# Mutating a nanobody against 7,8-dihydroneopterin aldolase

A phenylalanine in a loop stood out at the site explored here, a surface of helices and loops on 7,8-dihydroneopterin aldolase from Hyphomicrobiales. The binder was a nanobody of 117 residues. All structures and outcomes below were computed, so they are plausible predictions that no experiment has checked.

Target sequence: MSGRYTITMKNCAFYAYHGVLPEEERMGQRFFVDVTVDVDDAAALADDFTNAVDYGGLYPVVGAVVTERRFQLIEALAAAIAEAVAAYHQAITRVEVAVRKPSVPIPGILDHVEARLVRDVR

Starting nanobody: QWQLVESGGGLVQAGGSLRLSCTASGFTVSNYVMGWYRQTAGNEREWVAFILRNGATIYADSVKGRFTISRDNAKNTVYLQMNSLKPEDTAVYYCAAIPPRSGAISWGQGTPVTVSS

Modelled complex:
Amino acid sequence: MSGRYTITMKNCAFYAYHGVLPEEERMGQRFFVDVTVDVDDAAALADDFTNAVDYGGLYPVVGAVVTERRFQLIEALAAAIAEAVAAYHQAITRVEVAVRKPSVPIPGILDHVEARLVRDVR
Amino acid sequence: QWQLVESGGGLVQAGGSLRLSCTASGFTVSNYVMGWYRQTAGNEREWVAFILRNGATIYADSVKGRFTISRDNAKNTVYLQMNSLKPEDTAVYYCAAIPPRSGAISWGQGTPVTVSS
Repeated sequence: MSGRYTITMKNCAFYAYHGVLPEEERMGQRFFVDVTVDVDDAAALADDFTNAVDYGGLYPVVGAVVTERRFQLIEALAAAIAEAVAAYHQAITRVEVAVRKPSVPIPGILDHVEARLVRDVR
Repeated sequence: QWQLVESGGGLVQAGGSLRLSCTASGFTVSNYVMGWYRQTAGNEREWVAFILRNGATIYADSVKGRFTISRDNAKNTVYLQMNSLKPEDTAVYYCAAIPPRSGAISWGQGTPVTVSS
């Protein structure tokens, strides 16, 4: 039996060294990530944890990309996260990633800059 | 009870190769995200590579192109082929299994790798 649902991991916080400036690479900063996946399978709806898409596995995958890879642009970071998440499980049909950077080095007052990316898997 | 047993560590010269193995018991490796981390004295464990449930692989920037993670489901075993080894790769390597839905990462005992210059 098939079913469609969404899993969201909201506001995942990481300390990492993304950015173009040498100060960003040296000192690092916090980044906040949202990941939403659309899933088309019956496993979770049938209470089949063995075959269902699980956020317990998604979170460390996202964390590994954010903390063990380095990008100059948060758009590129979002794309790398989406690629890893899309490969995580064959039942994932769509991935949406948001990366928020609160410590933006521009002369202005704002809460953060966000890069948001949508990837259709099939 | 879940168990992870690593083997294959040792002393190797820079530029050499090693293959680490991690045999699992108590669960089927293909149902979990499996991976390798490494740790040097005084530091937190650093992620090296994952093999995802569908078989896709991802790597830390520091090892990409030199290390290959793979899985043999018939032997319930995960491997890390480490080529072009550098002194910076010297660490204790840990096999990791990420349980679904909850819980801490399951770790093996670690296997030391020393790369001499």

Residues are numbered sequentially along each chain, without an antibody numbering scheme. Each step mutated the best design so far, beginning with this nanobody, which could not be placed on the target with confidence.

## Step 1: A56V and R101W

The predicted effect of A56V with R101W was an increase in binding over the starting design. The nanobody now took up a defined position. In CDR2, its Val56 rested on target Ala87. In CDR3, Trp101 lay against target Phe49, Ala52, Val53, Asp54 and Tyr55, with hydrogen bonds from its side chain to the Phe49 backbone and from its own backbone to Asp54.

Tryptophan offers a broad ring and a hydrogen bond donor, which seemed to suit this target loop, although the step did not separate the mutations. Both were carried forward.

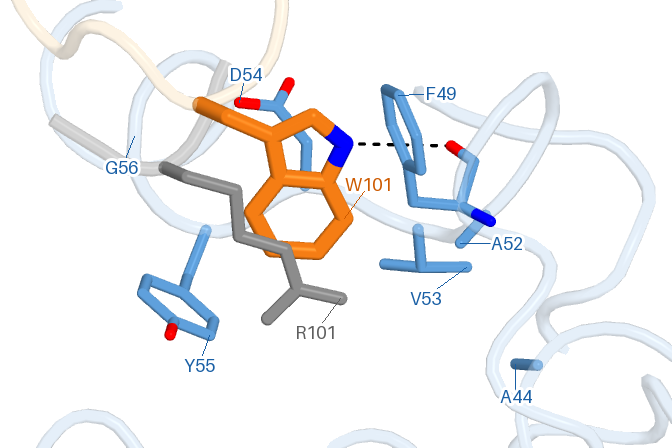
R101W, with the old side chain in gray, the new one in orange, and target residues including Phe49, Ala52, Val53, Asp54 and Tyr55 in blue. Here and below, any dashes link polar atoms that lie close in one sampled model; the text counts only contacts that most of the models share.

## Step 2: V33I

Set against the best design so far, V33I was predicted to be worse. Val33, in CDR1, had leaned on target Val61 and Tyr88, whereas the isoleucine variant had no reliable placement. Perhaps an extra carbon did not fit against these helical residues. Valine stayed.

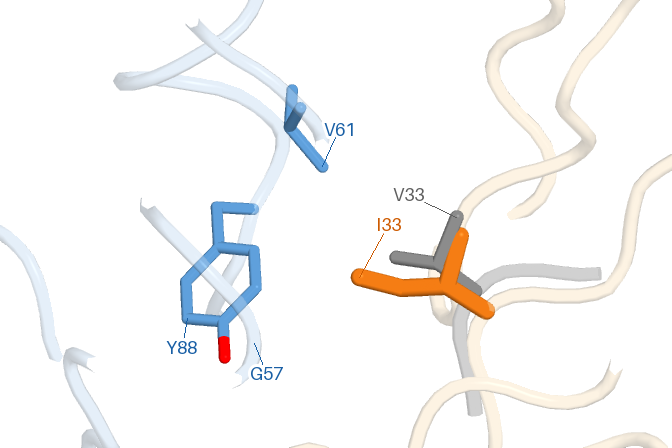
V33I beside target Gly57, Val61 and Tyr88.

## Step 3: I58P

The complex with the binder bearing I58P was predicted to be far looser than with the best design so far. Ile58, in CDR2, had only grazed target Val61, Val65 and Ala84, yet with proline no clear binding position emerged. Proline restricts the backbone and removes its amide hydrogen, so it may have distorted CDR2 itself. It was discarded.

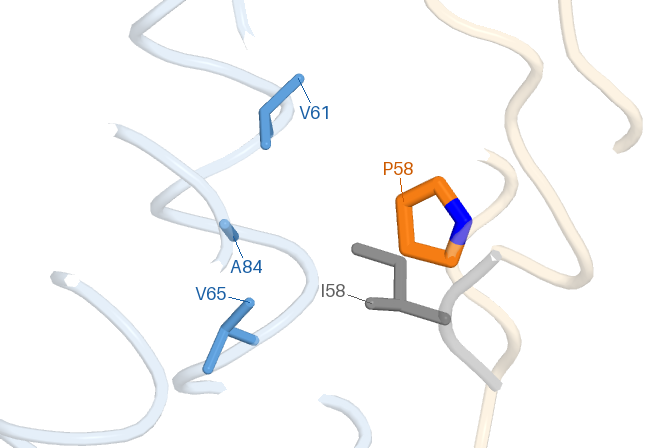
I58P near target Val61, Val65 and Ala84.

## Step 4: V33I and W101R

The variant with V33I and W101R was expected to bind less tightly than the best design so far. It could not be positioned reliably. Restoring arginine removed the ring that had covered the target loop around Phe49, but V33I had been unfavorable alone, so the arginine's share was unclear. Neither was kept.

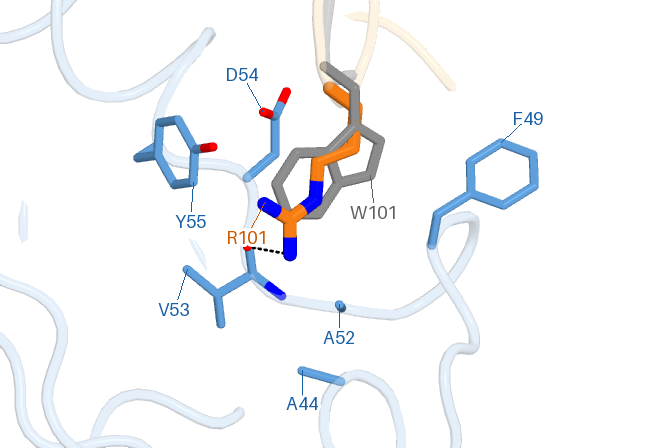
W101R beside target Phe49, Ala52, Val53, Asp54 and Tyr55.

## Step 5: I98N

With I98N in place, the binder was predicted to hold the target far more weakly than the best design so far. Ile98, in CDR3, had lain on target Gly57 and Pro60, and the asparagine variant found no dependable position. Glycine and proline offer an amide no side-chain hydrogen bonds, so this patch probably preferred a nonpolar partner. Isoleucine stayed.

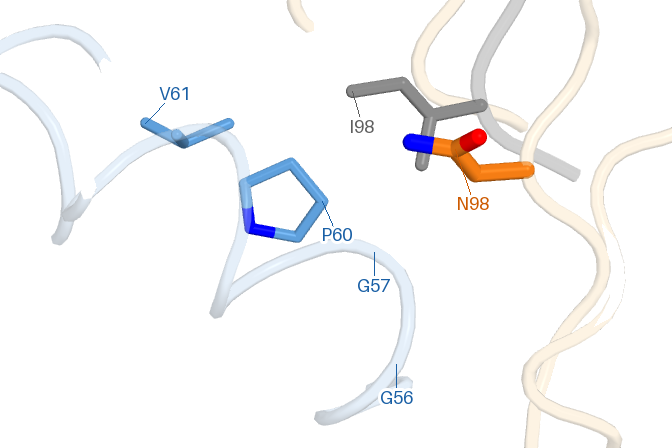
I98N facing target Gly56, Gly57, Pro60 and Val61.

## Step 6: I58V and G103I

For I58V with G103I, computed binding decreased relative to the best design so far. Binder Ile58 had brushed target Val61, Val65 and Ala84, and Gly103, in CDR3, had just reached target Gly56. Shortening one and enlarging the other left the placement uncertain, and those faint contacts did not show which mattered. Both mutations were dropped.

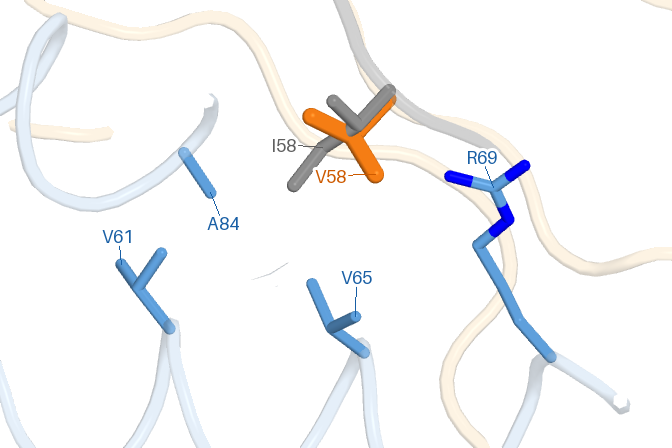
I58V, with the variant laid onto the earlier design's pose, near target Val61, Val65, Arg69 and Ala84.

## Step 7: F50L

Compared with the best design so far, F50L came out worse in the predictions. Phe50, in CDR2, had covered target Val61 and Ala64, while leucine gave no convincing arrangement. Both side chains are hydrophobic, which suggested that the ring's size or flatness mattered against this helix. Phe50 remained.

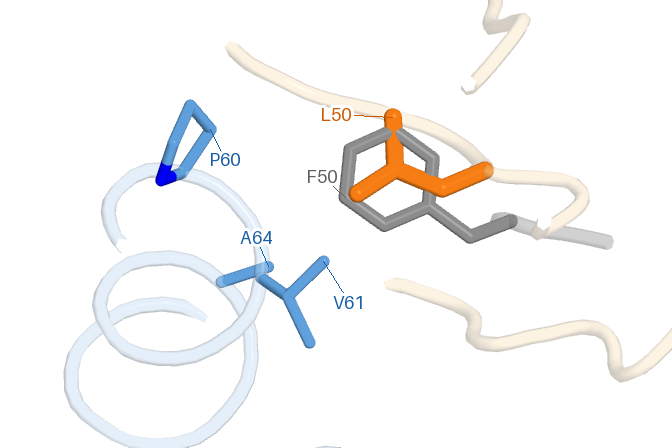
F50L beside target Pro60, Val61 and Ala64.

## Step 8: I98S

The modelled complex carrying I98S was far looser than that of the best design so far. Like asparagine, serine left the nanobody without a settled position. Its small polar side chain probably could not replace isoleucine's cover over target Gly57 and Pro60, and it was rejected.

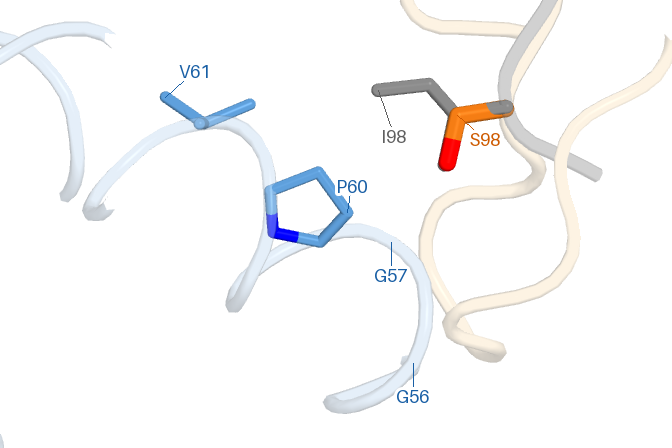
I98S, with the variant laid onto the earlier design's pose, facing target Gly56, Gly57, Pro60 and Val61.

## Step 9: L52W and R53L

The variant with L52W and R53L was predicted to bind far less tightly than the best design so far. In CDR2, Leu52 had nestled against target Val61, Ala84 and Ala87, and Arg53 had hydrogen bonded to target His89. No trustworthy placement survived. Tryptophan may have been too bulky, or the arginine's polar contact may have been missed. Neither mutation was retained.

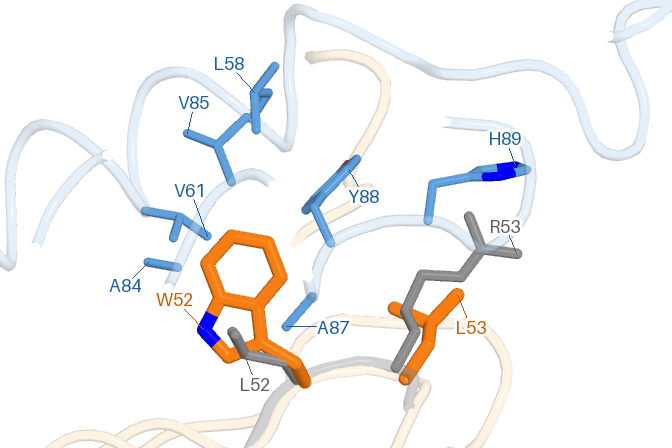
L52W and R53L, with the variant laid onto the earlier design's pose, near target Val61, Ala84, Ala87, Tyr88 and His89.

## Step 10: P99R

With P99R in place, the binder was expected to bind far better than the best design so far. Pro99, in CDR3, had skimmed target Asp54, and Arg99 merely skimmed target Gly57, so the contacts did not explain the gain. Releasing the proline's backbone constraint was one possibility. Arg99 was carried forward.

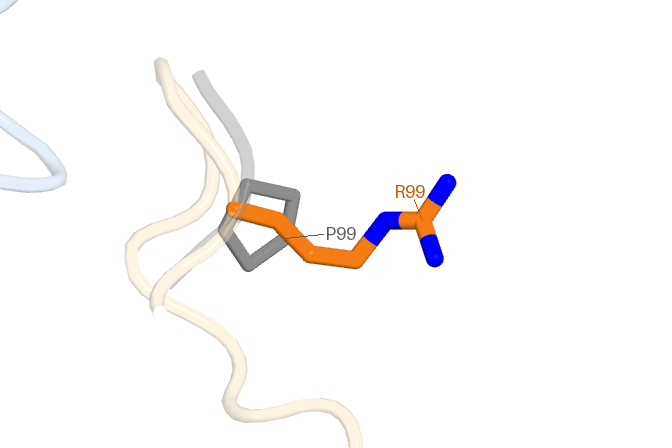
P99R, with no target residue close enough to be drawn.

## Step 11: L52F

The predicted change for L52F was a large increase in binding over the best design so far. In that design, binder Leu52 had rested on target Ala84 and Ala87. Phe52 kept these contacts and also reached target Val61 and Tyr88, although binder Val33 lost its contact with Val61, and binder Asn54 its contact with Ala87.

Alanines leave room on a helix surface, and a flat ring plausibly filled it better than leucine. Phe52 was adopted.

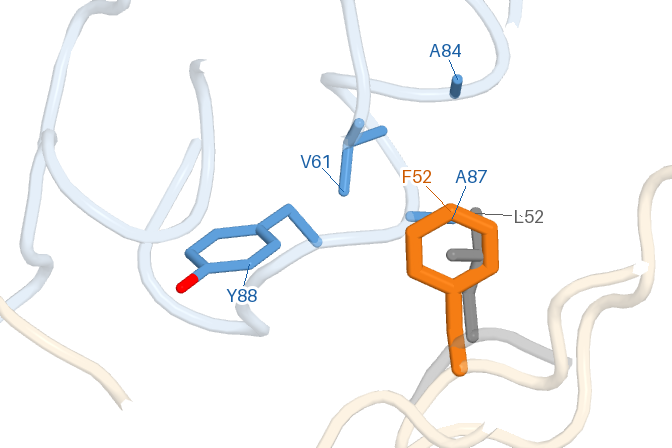
L52F among target Val61, Ala84, Ala87 and Tyr88.

## Step 12: R53N and W101L

Against the best design so far, R53N with W101L was computed to be worse. Binder position 53 made only glancing contacts before and after. Leu101 still touched target Phe49 and kept the backbone hydrogen bond to Asp54, but lost the bond to Phe49 and the packing on target Ala52 through Tyr55. Binder Pro100 also came off Asp54.

Leucine's smaller surface and lack of a side-chain donor were the likelier cause, though not an isolated one. The pair was set aside.

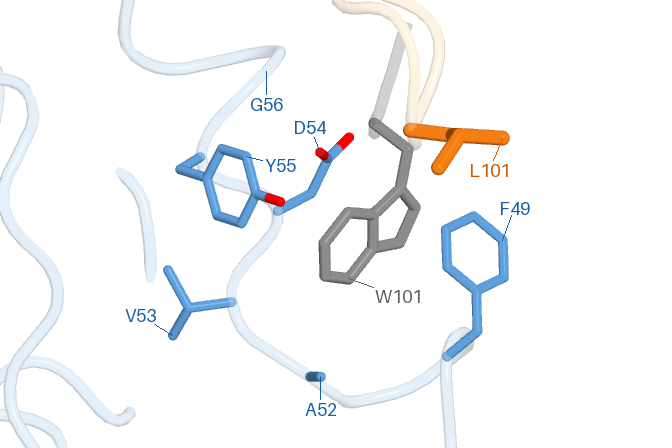
W101L beside target Phe49, Ala52, Val53, Asp54 and Tyr55.

## Step 13: F52E

The complex bearing F52E was predicted to be looser than with the best design so far. Binder Glu52 still met target Ala84 and Ala87, but no longer Val61 or Tyr88. Binder Val33 and Asn54 regained their contacts with Val61 and Ala87, respectively, without making up the difference. A charged group probably suited this nonpolar patch poorly, and Phe52 stayed.

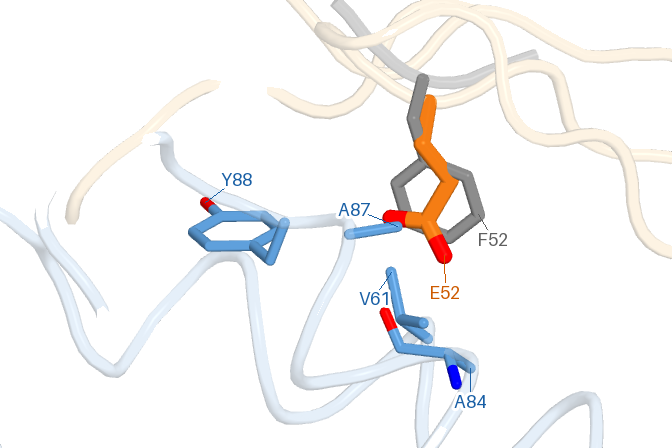
F52E among target Val61, Ala84, Ala87 and Tyr88.

## Step 14: G103L

The G103L variant was modelled as binding less tightly than the best design so far. Binder Gly103 had lightly touched target Gly56, Gly57 and Pro60. Leucine made no lasting contact, although elsewhere binder Ala60 settled on target Glu68. CDR3 may have needed glycine's small size or flexibility, and glycine was kept.

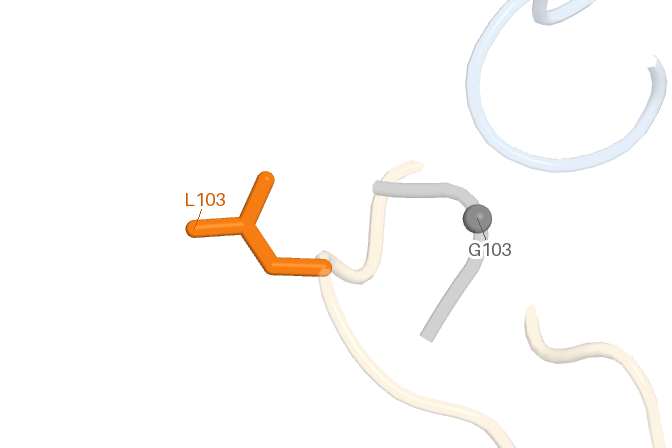
G103L, with the old binder laid onto the new pose and no target residue near enough to be drawn.

## Step 15: P100W

With P100W in place, predicted binding was far worse than for the best design so far. Binder Pro100 had sat against target Asp54. Trp100 kept that contact, packed against target Phe49 and hydrogen bonded to its backbone. Meanwhile, binder Trp101 lost that same hydrogen bond and its contacts with target Ala52 and Val53.

The tryptophans apparently competed for one loop, a reminder to check a mutation's neighbors as well as its own contacts. Proline stayed.

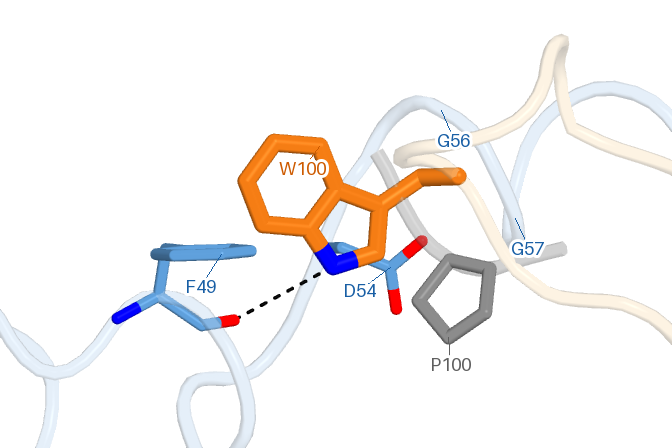
P100W near target Phe49, Asp54, Gly56 and Gly57.

## Step 16: Y59I and G103I

For Y59I with G103I, computed binding fell far below that of the best design so far. Position 59, in CDR2, only grazed target Arg69 with either side chain. Binder Ile103 lost the glycine's light contacts, and binder Ile98 came away from target Pro60. This fitted the idea that bulk at 103 disturbed CDR3, but Y59I could also have contributed. Both were discarded.

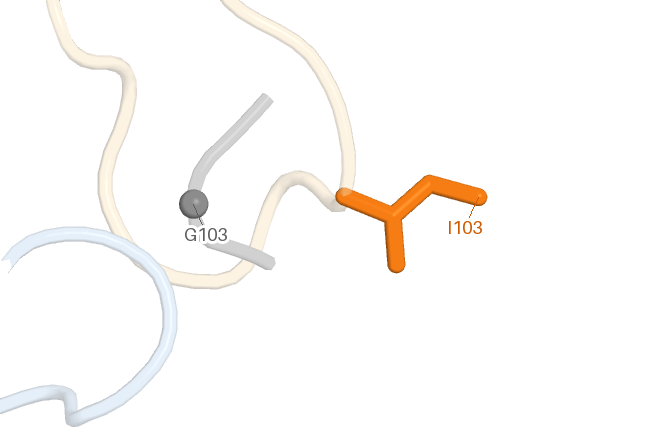
G103I, with the old binder laid onto the new pose and no target residue close enough to appear.

## Step 17: V56N and W101R

Relative to the best design so far, V56N with W101R was predicted to be worse. Binder Asn56 stayed against target Ala87, and both it and binder Asn54 gained hydrogen bonds to that residue's backbone. Binder Arg53 bonded to the backbone of target Thr50, and binder Ile58 packed against target Ala84.

Arg101, however, retained only the packing on target Phe49 and the backbone bond to Asp54. Binder Phe52 left target Ala84, binder Pro100 left target Asp54, and binder Asp61 lost its backbone bond with target Glu68. The gains apparently did not offset these losses, and neither mutation was kept.

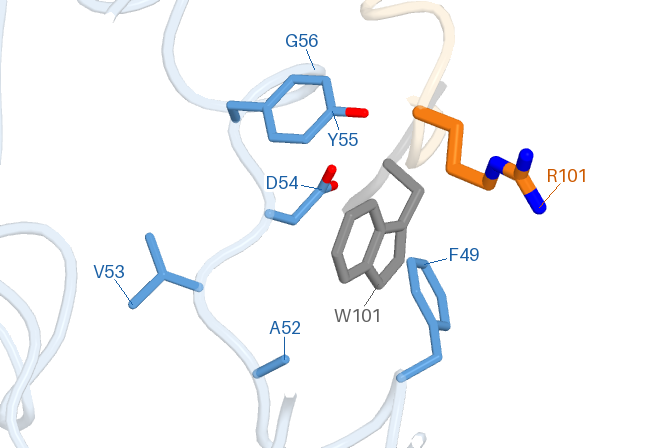
W101R beside target Phe49, Ala52, Val53, Asp54, Tyr55 and Gly56.

## The resulting design: L52F, A56V, P99R and R101W

The best design overall came from step 11. It was predicted to bind far better than the start, with a confidently modelled interface.

Final nanobody: QWQLVESGGGLVQAGGSLRLSCTASGFTVSNYVMGWYRQTAGNEREWVAFIFRNGVTIYADSVKGRFTISRDNAKNTVYLQMNSLKPEDTAVYYCAAIRPWSGAISWGQGTPVTVSS

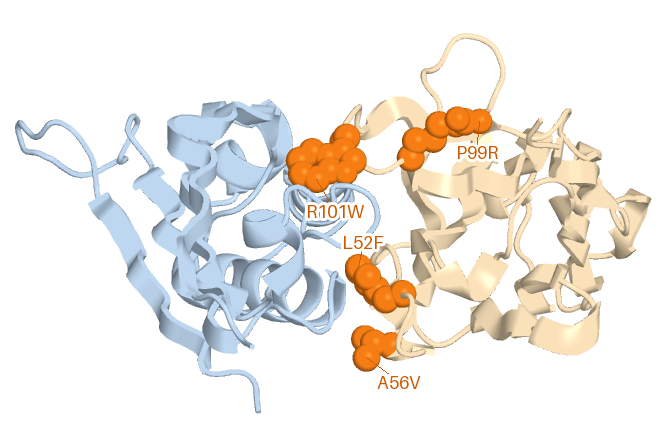
The whole final complex, with the target in pale blue, the binder in pale orange and the side chains that differ from the start as orange spheres.

## What this target wanted from a binder

The predictions favored aromatic side chains on both the loop and the helices. Binder Trp101 combined broad packing with a hydrogen bond at the target's Phe49 loop. Binder Phe52 spanned target Val61, Ala84, Ala87 and Tyr88, while binder Phe50 covered Val61 and Ala64. Around them, the favored binder had nonpolar Val33, Val56, Ile98 and Pro100, glycine at 103, and arginine at 99 for reasons the contacts left open.

The framework contributed too, though it was never mutated. Its Trp47 lay on target Ala64 and Glu68, and its Asp61 formed a salt bridge with target Arg69 and hydrogen bonds to the neighboring backbone. Binder Glu46 and Lys64 sat near like charges on target Glu68 and Arg69, at unknown cost.

The predictions argued against polar residues at binder position 98, glutamate at 52, leucine at 50, proline at 58, and extra bulk at 33, 100 or 103. Every variant that gave up Trp101 also fared worse, though each carried a second mutation. Overall, they favored side chains that fitted the target's nonpolar patches without displacing their neighbors.